Target, an integrase family protein from Gammaproteobacteria (possibly a single domain of it): MAKSAYPTGVENHGGTLRIWFIYKGSRVRESLGVPDTPKNRKVAGELRASVCFSIKTGSFNYAAQFPDSPNLKRFGMESKEITVLELAE

Starting binder, a nanobody: EVQLVESGGGLVQAGGSLRLSCAASGFTDSDWTMGWYRQAPGKQRVVVASISRWGKSYYPDSVKGRFTISRDNAKNTVYLQMNSLKPEDTAVYYCAKGFGGLPYFTHWGQGTQVTVSS

Predicted starting complex, target first:
Amino acid sequence: MAKSAYPTGVENHGGTLRIWFIYKGSRVRESLGVPDTPKNRKVAGELRASVCFSIKTGSFNYAAQFPDSPNLKRFGMESKEITVLELAE
Amino acid sequence: EVQLVESGGGLVQAGGSLRLSCAASGFTDSDWTMGWYRQAPGKQRVVVASISRWGKSYYPDSVKGRFTISRDNAKNTVYLQMNSLKPEDTAVYYCAKGFGGLPYFTHWGQGTQVTVSS
């Protein structure tokens, strides 16, 4: 299998892309809902790098980036109210 | 190819209201996250609203309670209702399309000017 087929932390799961990264000491996975194409792999890799950088710098807002993620419940972030989107660009 | 066309901008007095529209084309799937950005003179582009493919809305504190994003999937159109406008809301407003179902935006329109006078 070619090692350059997928950017770091990007994988195909059931025909669409998902990413994985480390959050609070645990590996987490987030489905992207996009088809597996070379263009989408590149964008997914860029997204993953941005997420990892934001985690490292302490600026990551999980609920703002992944508002429909099942992992919000896992980390106690789920809310009944509309959350504020803090990400720019 | 994705194309986004904003409309509905204009001049309005403080306290007034405007409704922006974004006609989207180049994708037929309503699963994509959409959003609105604004860019004031001399400032960076910032997000003011997003809406998920499931209809869940997100706003920064600066506009929460005043701005409402909505979508009409039959028309492939996204709206931004702006109430209680303030001079600091003056900016070019851009419609944006997210990557899949995420508020990670990859496509923008040409923008529509909103000017709020006191």

The site includes a largely nonpolar patch formed by the target's Leu32–Pro35 loop and Asn40–Leu47 helix, along with its Ala64–Asp68 segment and a helix around Leu85. Initially, the binder's CDR3 covers the patch and reaches target Gln65 and Phe66, while CDR2 meets target Pro67 and Asp68. Residues are numbered sequentially along each chain, not by an antibody scheme.

Every structure and binding outcome here is a computational prediction, not a measurement. Each round makes one mutation in the parent sequence, the best binder so far.

## Round 1: Phe105

With phenylalanine 105 to methionine installed, the nanobody is predicted to be a far inferior binder. Phe105 only grazes target Leu85, yet the variant cannot be placed reliably on the target. So small a contact does not explain the loss; the ring may instead support the shape of CDR3. Phenylalanine stays.

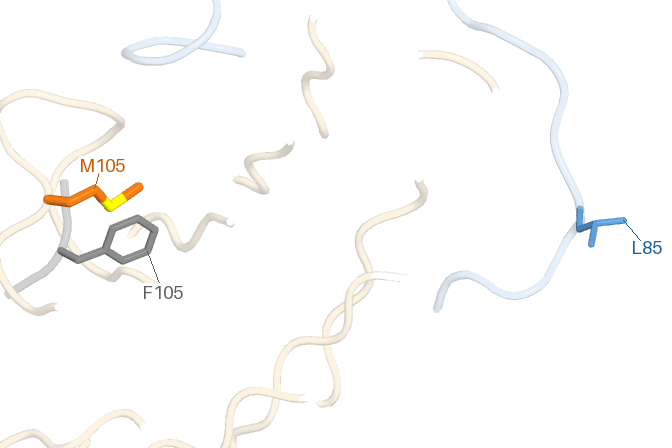
Phenylalanine 105 to methionine near target Leu85, with the old side chain gray, the new one orange and target residues blue. The close-ups each come from a single predicted structure, whose polar contacts are dashed; the description keeps to bonds found in a majority of the models.

## Round 2: Tyr58

Assuming the binder acquires tyrosine 58 to lysine, the complex is expected to be about as stable as before. The pose shifts, and lysine lies against target Ile82, whereas tyrosine rests on target Pro67. One contact may compensate for the other. The parent sequence stands.

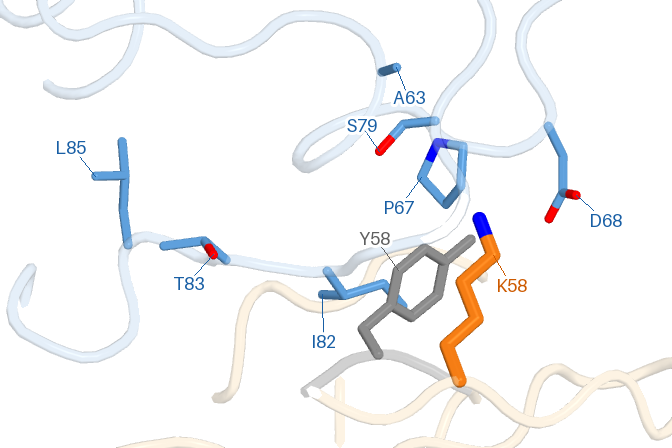
Tyrosine 58 to lysine, with target Pro67, Asp68, Ile82 and Leu85.

## Round 3: Tyr104

Predicted binding after tyrosine 104 to methionine is weaker. Tyrosine covers Val43 and Leu47 on the target helix, while the variant has no dependable pose. Methionine is hydrophobic too, but its flexible chain probably substitutes poorly for a flat ring. Tyrosine is retained.

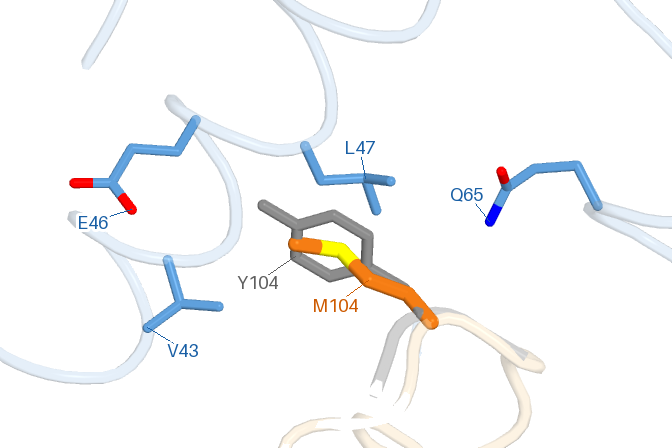
Tyrosine 104 to methionine, with target Val43, Glu46, Leu47 and Gln65.

## Round 4: Trp54

Once tryptophan 54 to glycine is in the sequence, computed affinity is much lower. Tryptophan leans on target Asp68, and with glycine the binding mode becomes uncertain. Glycine both removes the side chain and frees the backbone, either of which could unsettle CDR2. The mutation is dropped.

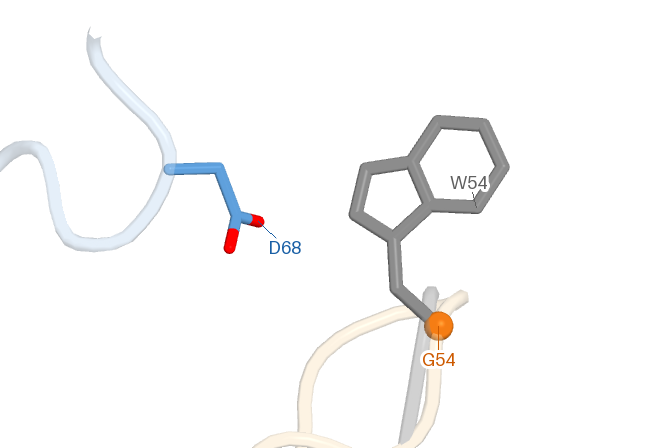
Tryptophan 54 to glycine beside target Asp68, with the variant laid onto the parent's pose.

## Round 5: Leu102

After leucine 102 to threonine, the binder is predicted to bind more tightly. Both side chains touch target Phe66, but the pose moves. Binder Gly101 gains a backbone-to-backbone hydrogen bond with target Leu32, which binder Phe99 now also contacts. Binder Tyr104 reaches target Glu46, while binder Pro103 leaves target Pro67. The smaller threonine plausibly lets CDR3 settle closer to the target loop, and it is carried forward.

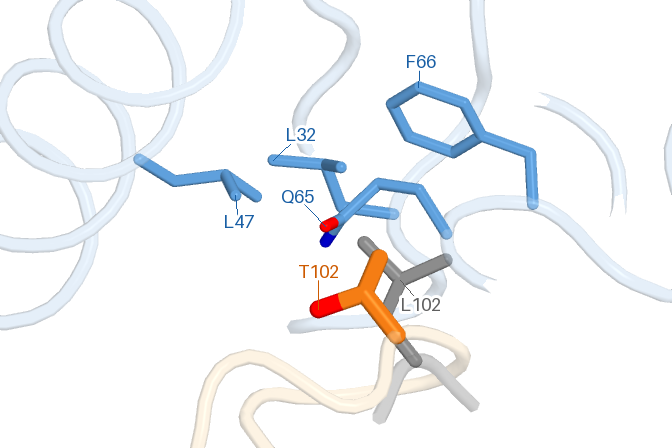
Leucine 102 to threonine, with target Leu32, Leu47, Gln65 and Phe66.

## Round 6: Gly100

With glycine 100 to alanine installed, the nanobody is modelled as a roughly equivalent binder. Glycine skims target Leu32 and Val34, whereas alanine presses on Leu32. Binder Phe99 trades target Leu32 for Leu47, and binder Tyr104 adds target Ser50, but binder Gly101 loses its hydrogen bond. The gains and losses appear to cancel, and glycine stays.

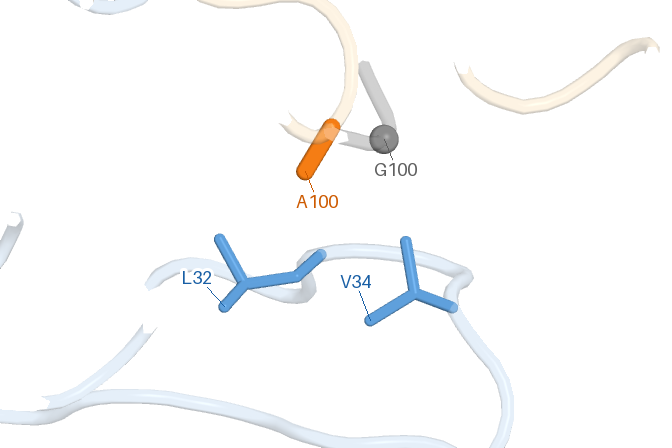
Glycine 100 to alanine, with target Leu32 and Val34.

## Round 7: Lys56

If the binder acquires lysine 56 to alanine, the predicted stability of the complex is about the same. Lysine rests against target Pro67 and hydrogen-bonds to its backbone; alanine hardly reaches Pro67 or Asp68. The pose shifts, bringing binder Asp31 near the like-charged target Asp68. These contacts do not explain why the mutation is tolerated. Lysine remains.

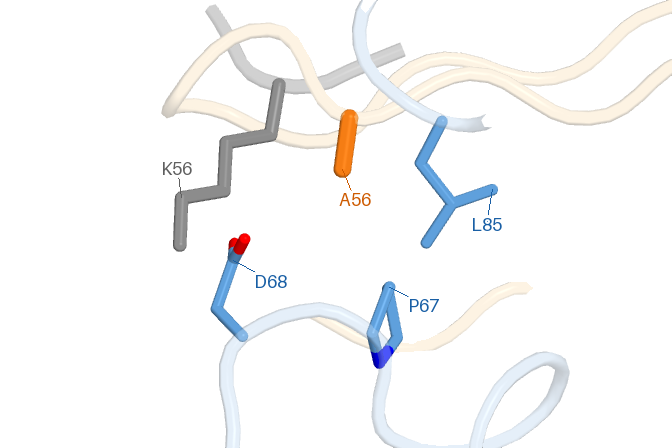
Lysine 56 to alanine, with target Pro67, Asp68 and Leu85.

## Round 8: Pro103

Computed binding after proline 103 to alanine is stronger. Proline simply sits against target Gln65. In a shifted pose, alanine keeps that contact and adds hydrogen bonding from its own backbone to Gln65, including a backbone-to-backbone link. Proline lacks an amide hydrogen, so supplying one is a likely source of the gain. Ala103 joins Thr102 in the parent sequence.

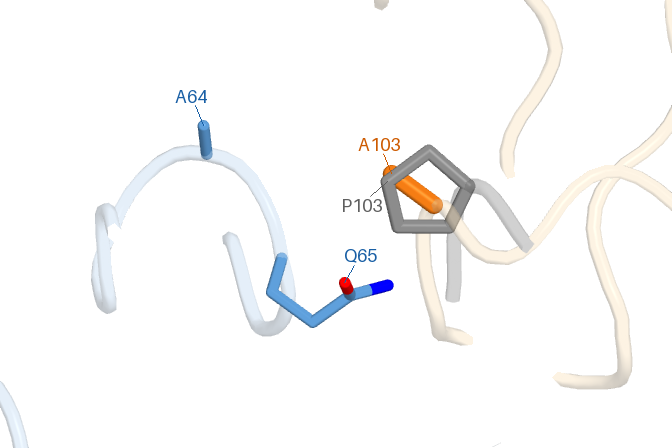
Proline 103 to alanine, with target Ala64 and Gln65.

## Round 9: Tyr104

Once tyrosine 104 to asparagine is in place, expected affinity is far lower. The ring spans target Val43, Glu46 and Leu47, whereas asparagine only brushes target Leu47 and Gln65. The pose changes, and binder Lys56 loses its hydrogen bond to target Pro67. A short polar amide seems unable to cover this helix face, and it is not kept.

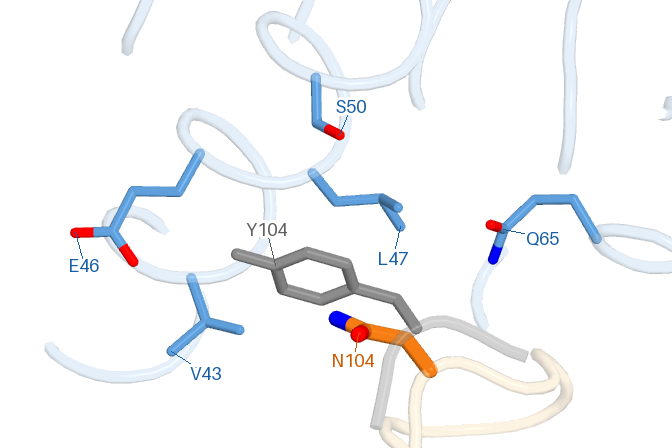
Tyrosine 104 to asparagine, with target Val43, Glu46, Leu47 and Gln65.

## Round 10: Thr102

After threonine 102 to tyrosine, the binder is predicted to bind much more loosely. Threonine fits against target Leu47 and Phe66, and no convincing pose emerges with tyrosine. The space is probably too tight for an aromatic ring. Threonine stays.

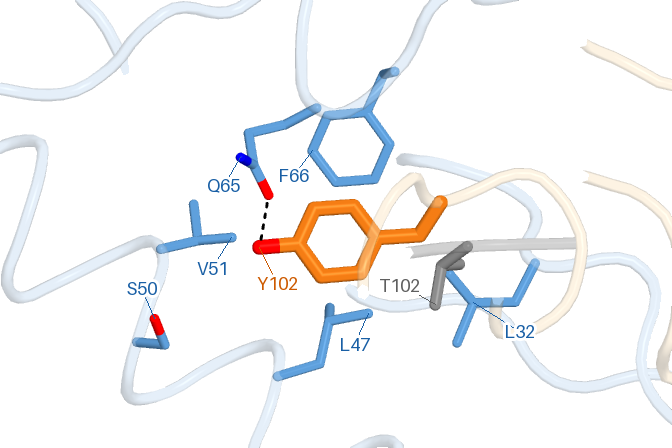
Threonine 102 to tyrosine, with target Leu32, Leu47, Val51 and Phe66.

## Round 11: Thr102

With threonine 102 to leucine installed, the nanobody is expected to be a far poorer binder. Threonine's fit against target Leu47 and Phe66 gives way to an uncertain placement. This reversal agrees with round 5, now with Ala103 present, and suggests that compactness matters more here than hydrophobicity. The parent sequence is unchanged.

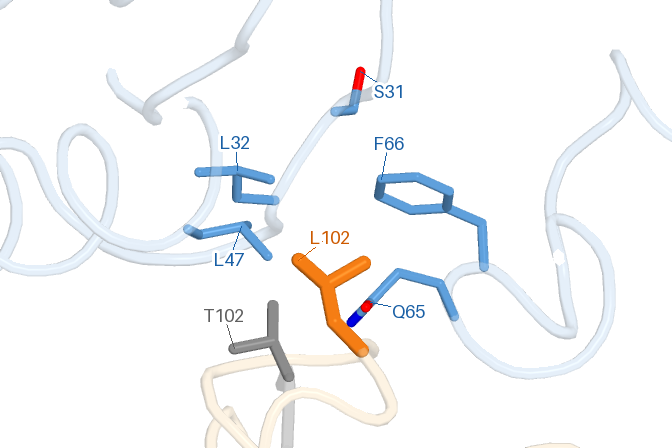
Threonine 102 to leucine, with target Leu32, Leu47, Gln65 and Phe66.

## Round 12: Tyr58

Assuming the binder takes on tyrosine 58 to asparagine, the modelled complex is about as stable as before. Either residue contacts target Ala64. Binder Ser30 gains a hydrogen bond to the target's Gly33 backbone and binder Lys56 settles against target Pro67, but binder Asp31 approaches the negative charge of target Asp68. As in round 2, the ring appears dispensable, though tyrosine is kept.

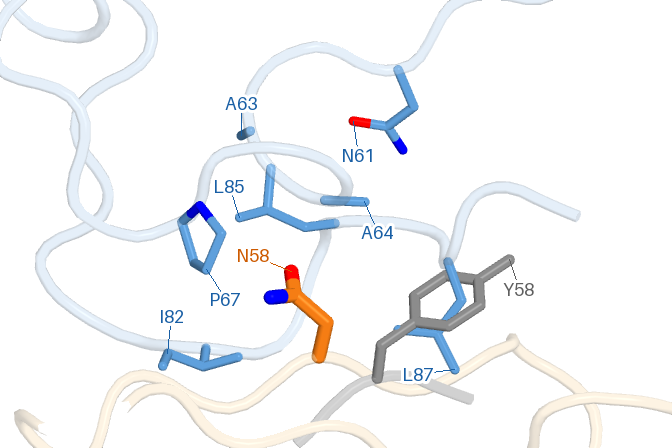
Tyrosine 58 to asparagine, with target Asn61, Ala64 and Pro67.

## Round 13: Tyr104

Predicted binding after tyrosine 104 to phenylalanine is essentially the same. Despite a shift in pose, phenylalanine covers target Val43, Glu46 and Leu47 as tyrosine does. Set beside methionine and asparagine, this suggests that the ring does the work and the hydroxyl adds little. Tyrosine remains.

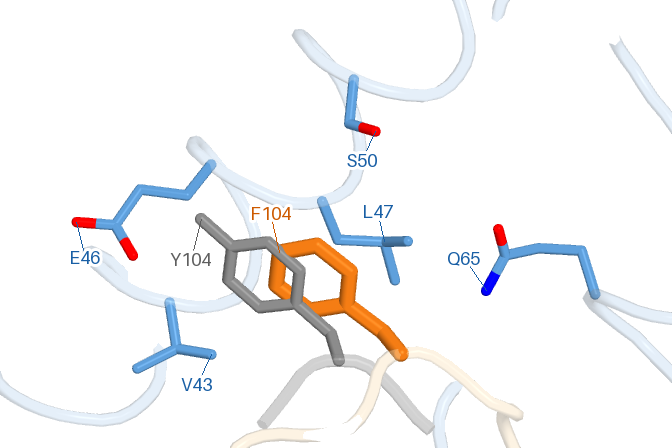
Tyrosine 104 to phenylalanine, with target Val43, Glu46 and Leu47.

## Round 14: Ser52

Once serine 52 to glutamate is in the sequence, computed affinity falls sharply. Serine tucks against target Pro67 and hydrogen-bonds to target Asp68; the variant finds no reliable position. Glutamate probably fails by putting a longer, negatively charged group beside that aspartate in place of a hydrogen-bond donor. Serine is retained.

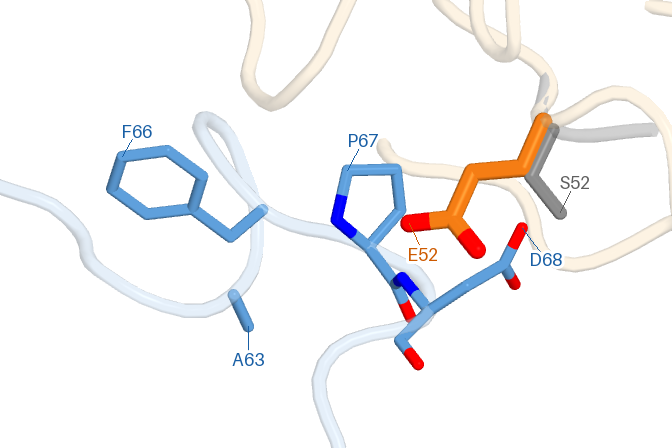
Serine 52 to glutamate near target Phe66, Pro67 and Asp68, with the variant laid onto the parent's pose.

## Round 15: Arg53

After arginine 53 to asparagine, the binder is expected to bind more tightly. Arginine makes only glancing contact with target Asp68, whereas Asn53 hydrogen-bonds to it through the binder backbone. In CDR1, Ser30 and Asp31 gain hydrogen bonds to the backbone of target Gly33. Because the new bonds rely largely on backbone atoms, the benefit may come from better seating of both loops. Asn53 is carried forward.

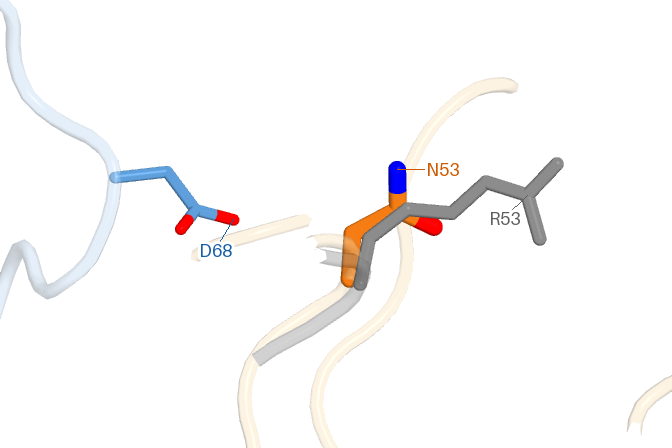
Arginine 53 to asparagine beside target Asp68, with the old binder laid onto the new pose.

## Round 16: Tyr104

With tyrosine 104 to proline installed, the nanobody is predicted to be a much weaker binder. The ring lying across target Val43, Glu46 and Leu47 is gone, and no trustworthy pose remains. Proline likely covers too little of the helix and may also distort CDR3. The mutation is discarded.

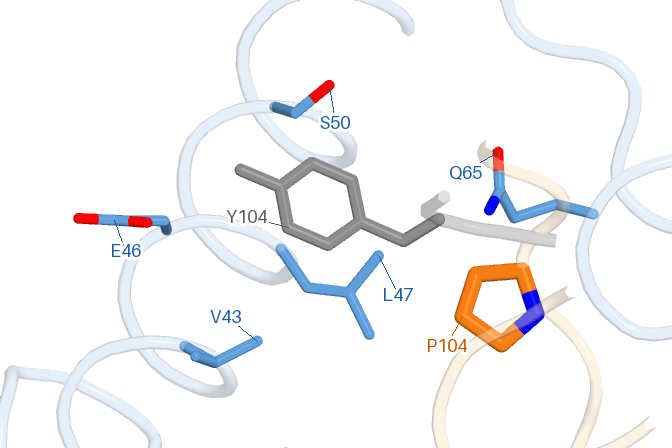
Tyrosine 104 to proline, with target Val43, Glu46 and Leu47.

## Round 17: Trp54

If the binder acquires tryptophan 54 to lysine, the complex is expected to remain about as stable. Both residues lie against target Asp68 and hydrogen-bond to it through their backbones. Together with round 4, this suggests that the position needs a side chain, or a backbone less flexible than glycine's, but not an aromatic ring. Tryptophan stays.

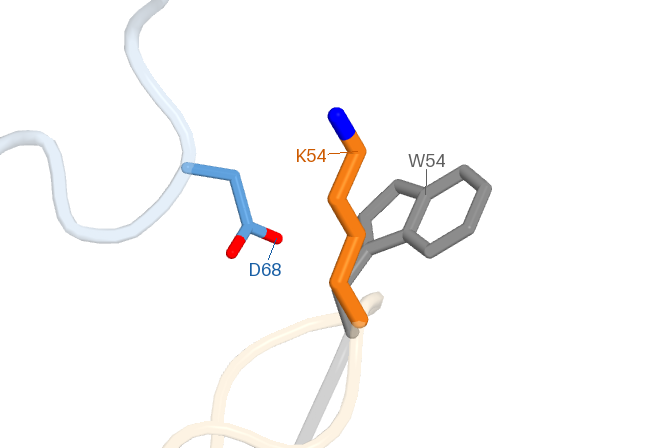
Tryptophan 54 to lysine, with target Asp68.

## Round 18: Ser52

Modelled binding after serine 52 to threonine is weaker. Threonine preserves the contact with target Pro67 and the hydrogen bond to target Asp68, and also presses on Asp68. However, binder Asn53 and Trp54 lose their backbone hydrogen bonds to that aspartate. The extra methyl group probably crowds the arrangement, and serine is kept.

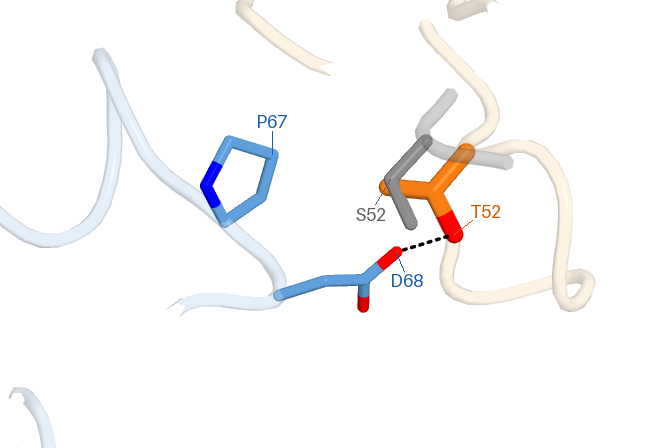
Serine 52 to threonine, with target Pro67 and Asp68.

## Round 19: Ser57

Once serine 57 to lysine is in the sequence, predicted affinity is about unchanged. Serine grazes target Val84 and Leu85, and lysine only skims Val84, consistent with a position at the rim of the interface. The parent sequence stands.

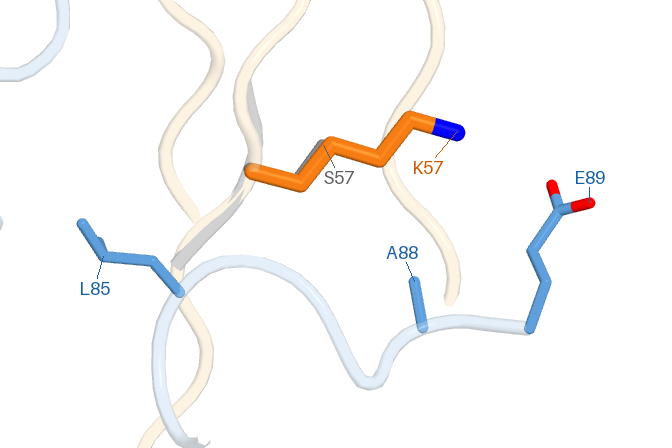
Serine 57 to lysine, with target Leu85, Ala88 and Glu89.

## The resulting design

The best design combines leucine 102 to threonine, proline 103 to alanine and arginine 53 to asparagine. It is predicted to bind far better than the starting nanobody, although confidence in its modelled interface is only moderate.

Final binder: EVQLVESGGGLVQAGGSLRLSCAASGFTDSDWTMGWYRQAPGKQRVVVASISNWGKSYYPDSVKGRFTISRDNAKNTVYLQMNSLKPEDTAVYYCAKGFGGTAYFTHWGQGTQVTVSS

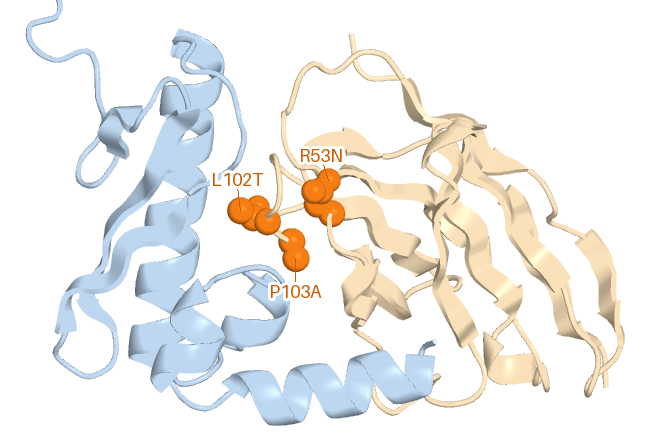
The whole final complex, with the target pale blue, the binder pale orange and side chains that differ from the start as orange spheres.

## What the target wants

The predictions favor a CDR3 with aromatic residues flanking a compact middle. Binder Phe99 contacts target Leu32, Val34, Asn40, Val43 and Ala44, though no round tests its importance. Binder position 104 needs a ring, tyrosine or phenylalanine, across target Val43, Glu46 and Leu47. Between them, Thr102 fits against target Leu32, Leu47 and Phe66, while Gly101 and Ala103 pair their backbones with those of target Leu32 and Gln65, respectively.

In CDR2, the favored arrangement centers on target Asp68, held by the small Ser52 and the backbones of Asn53 and Trp54. CDR1 adds hydrogen bonds from Ser30 and Asp31 to target Gly33. Taken singly, lysine at binder position 54 or 57, alanine at 56 or 100, and lysine or asparagine at 58 make little predicted difference.

The predictions argue against glutamate or even threonine at binder position 52, glycine at 54, bulky residues at 102, proline at 103, nonaromatic residues at 104 and methionine in place of Phe105.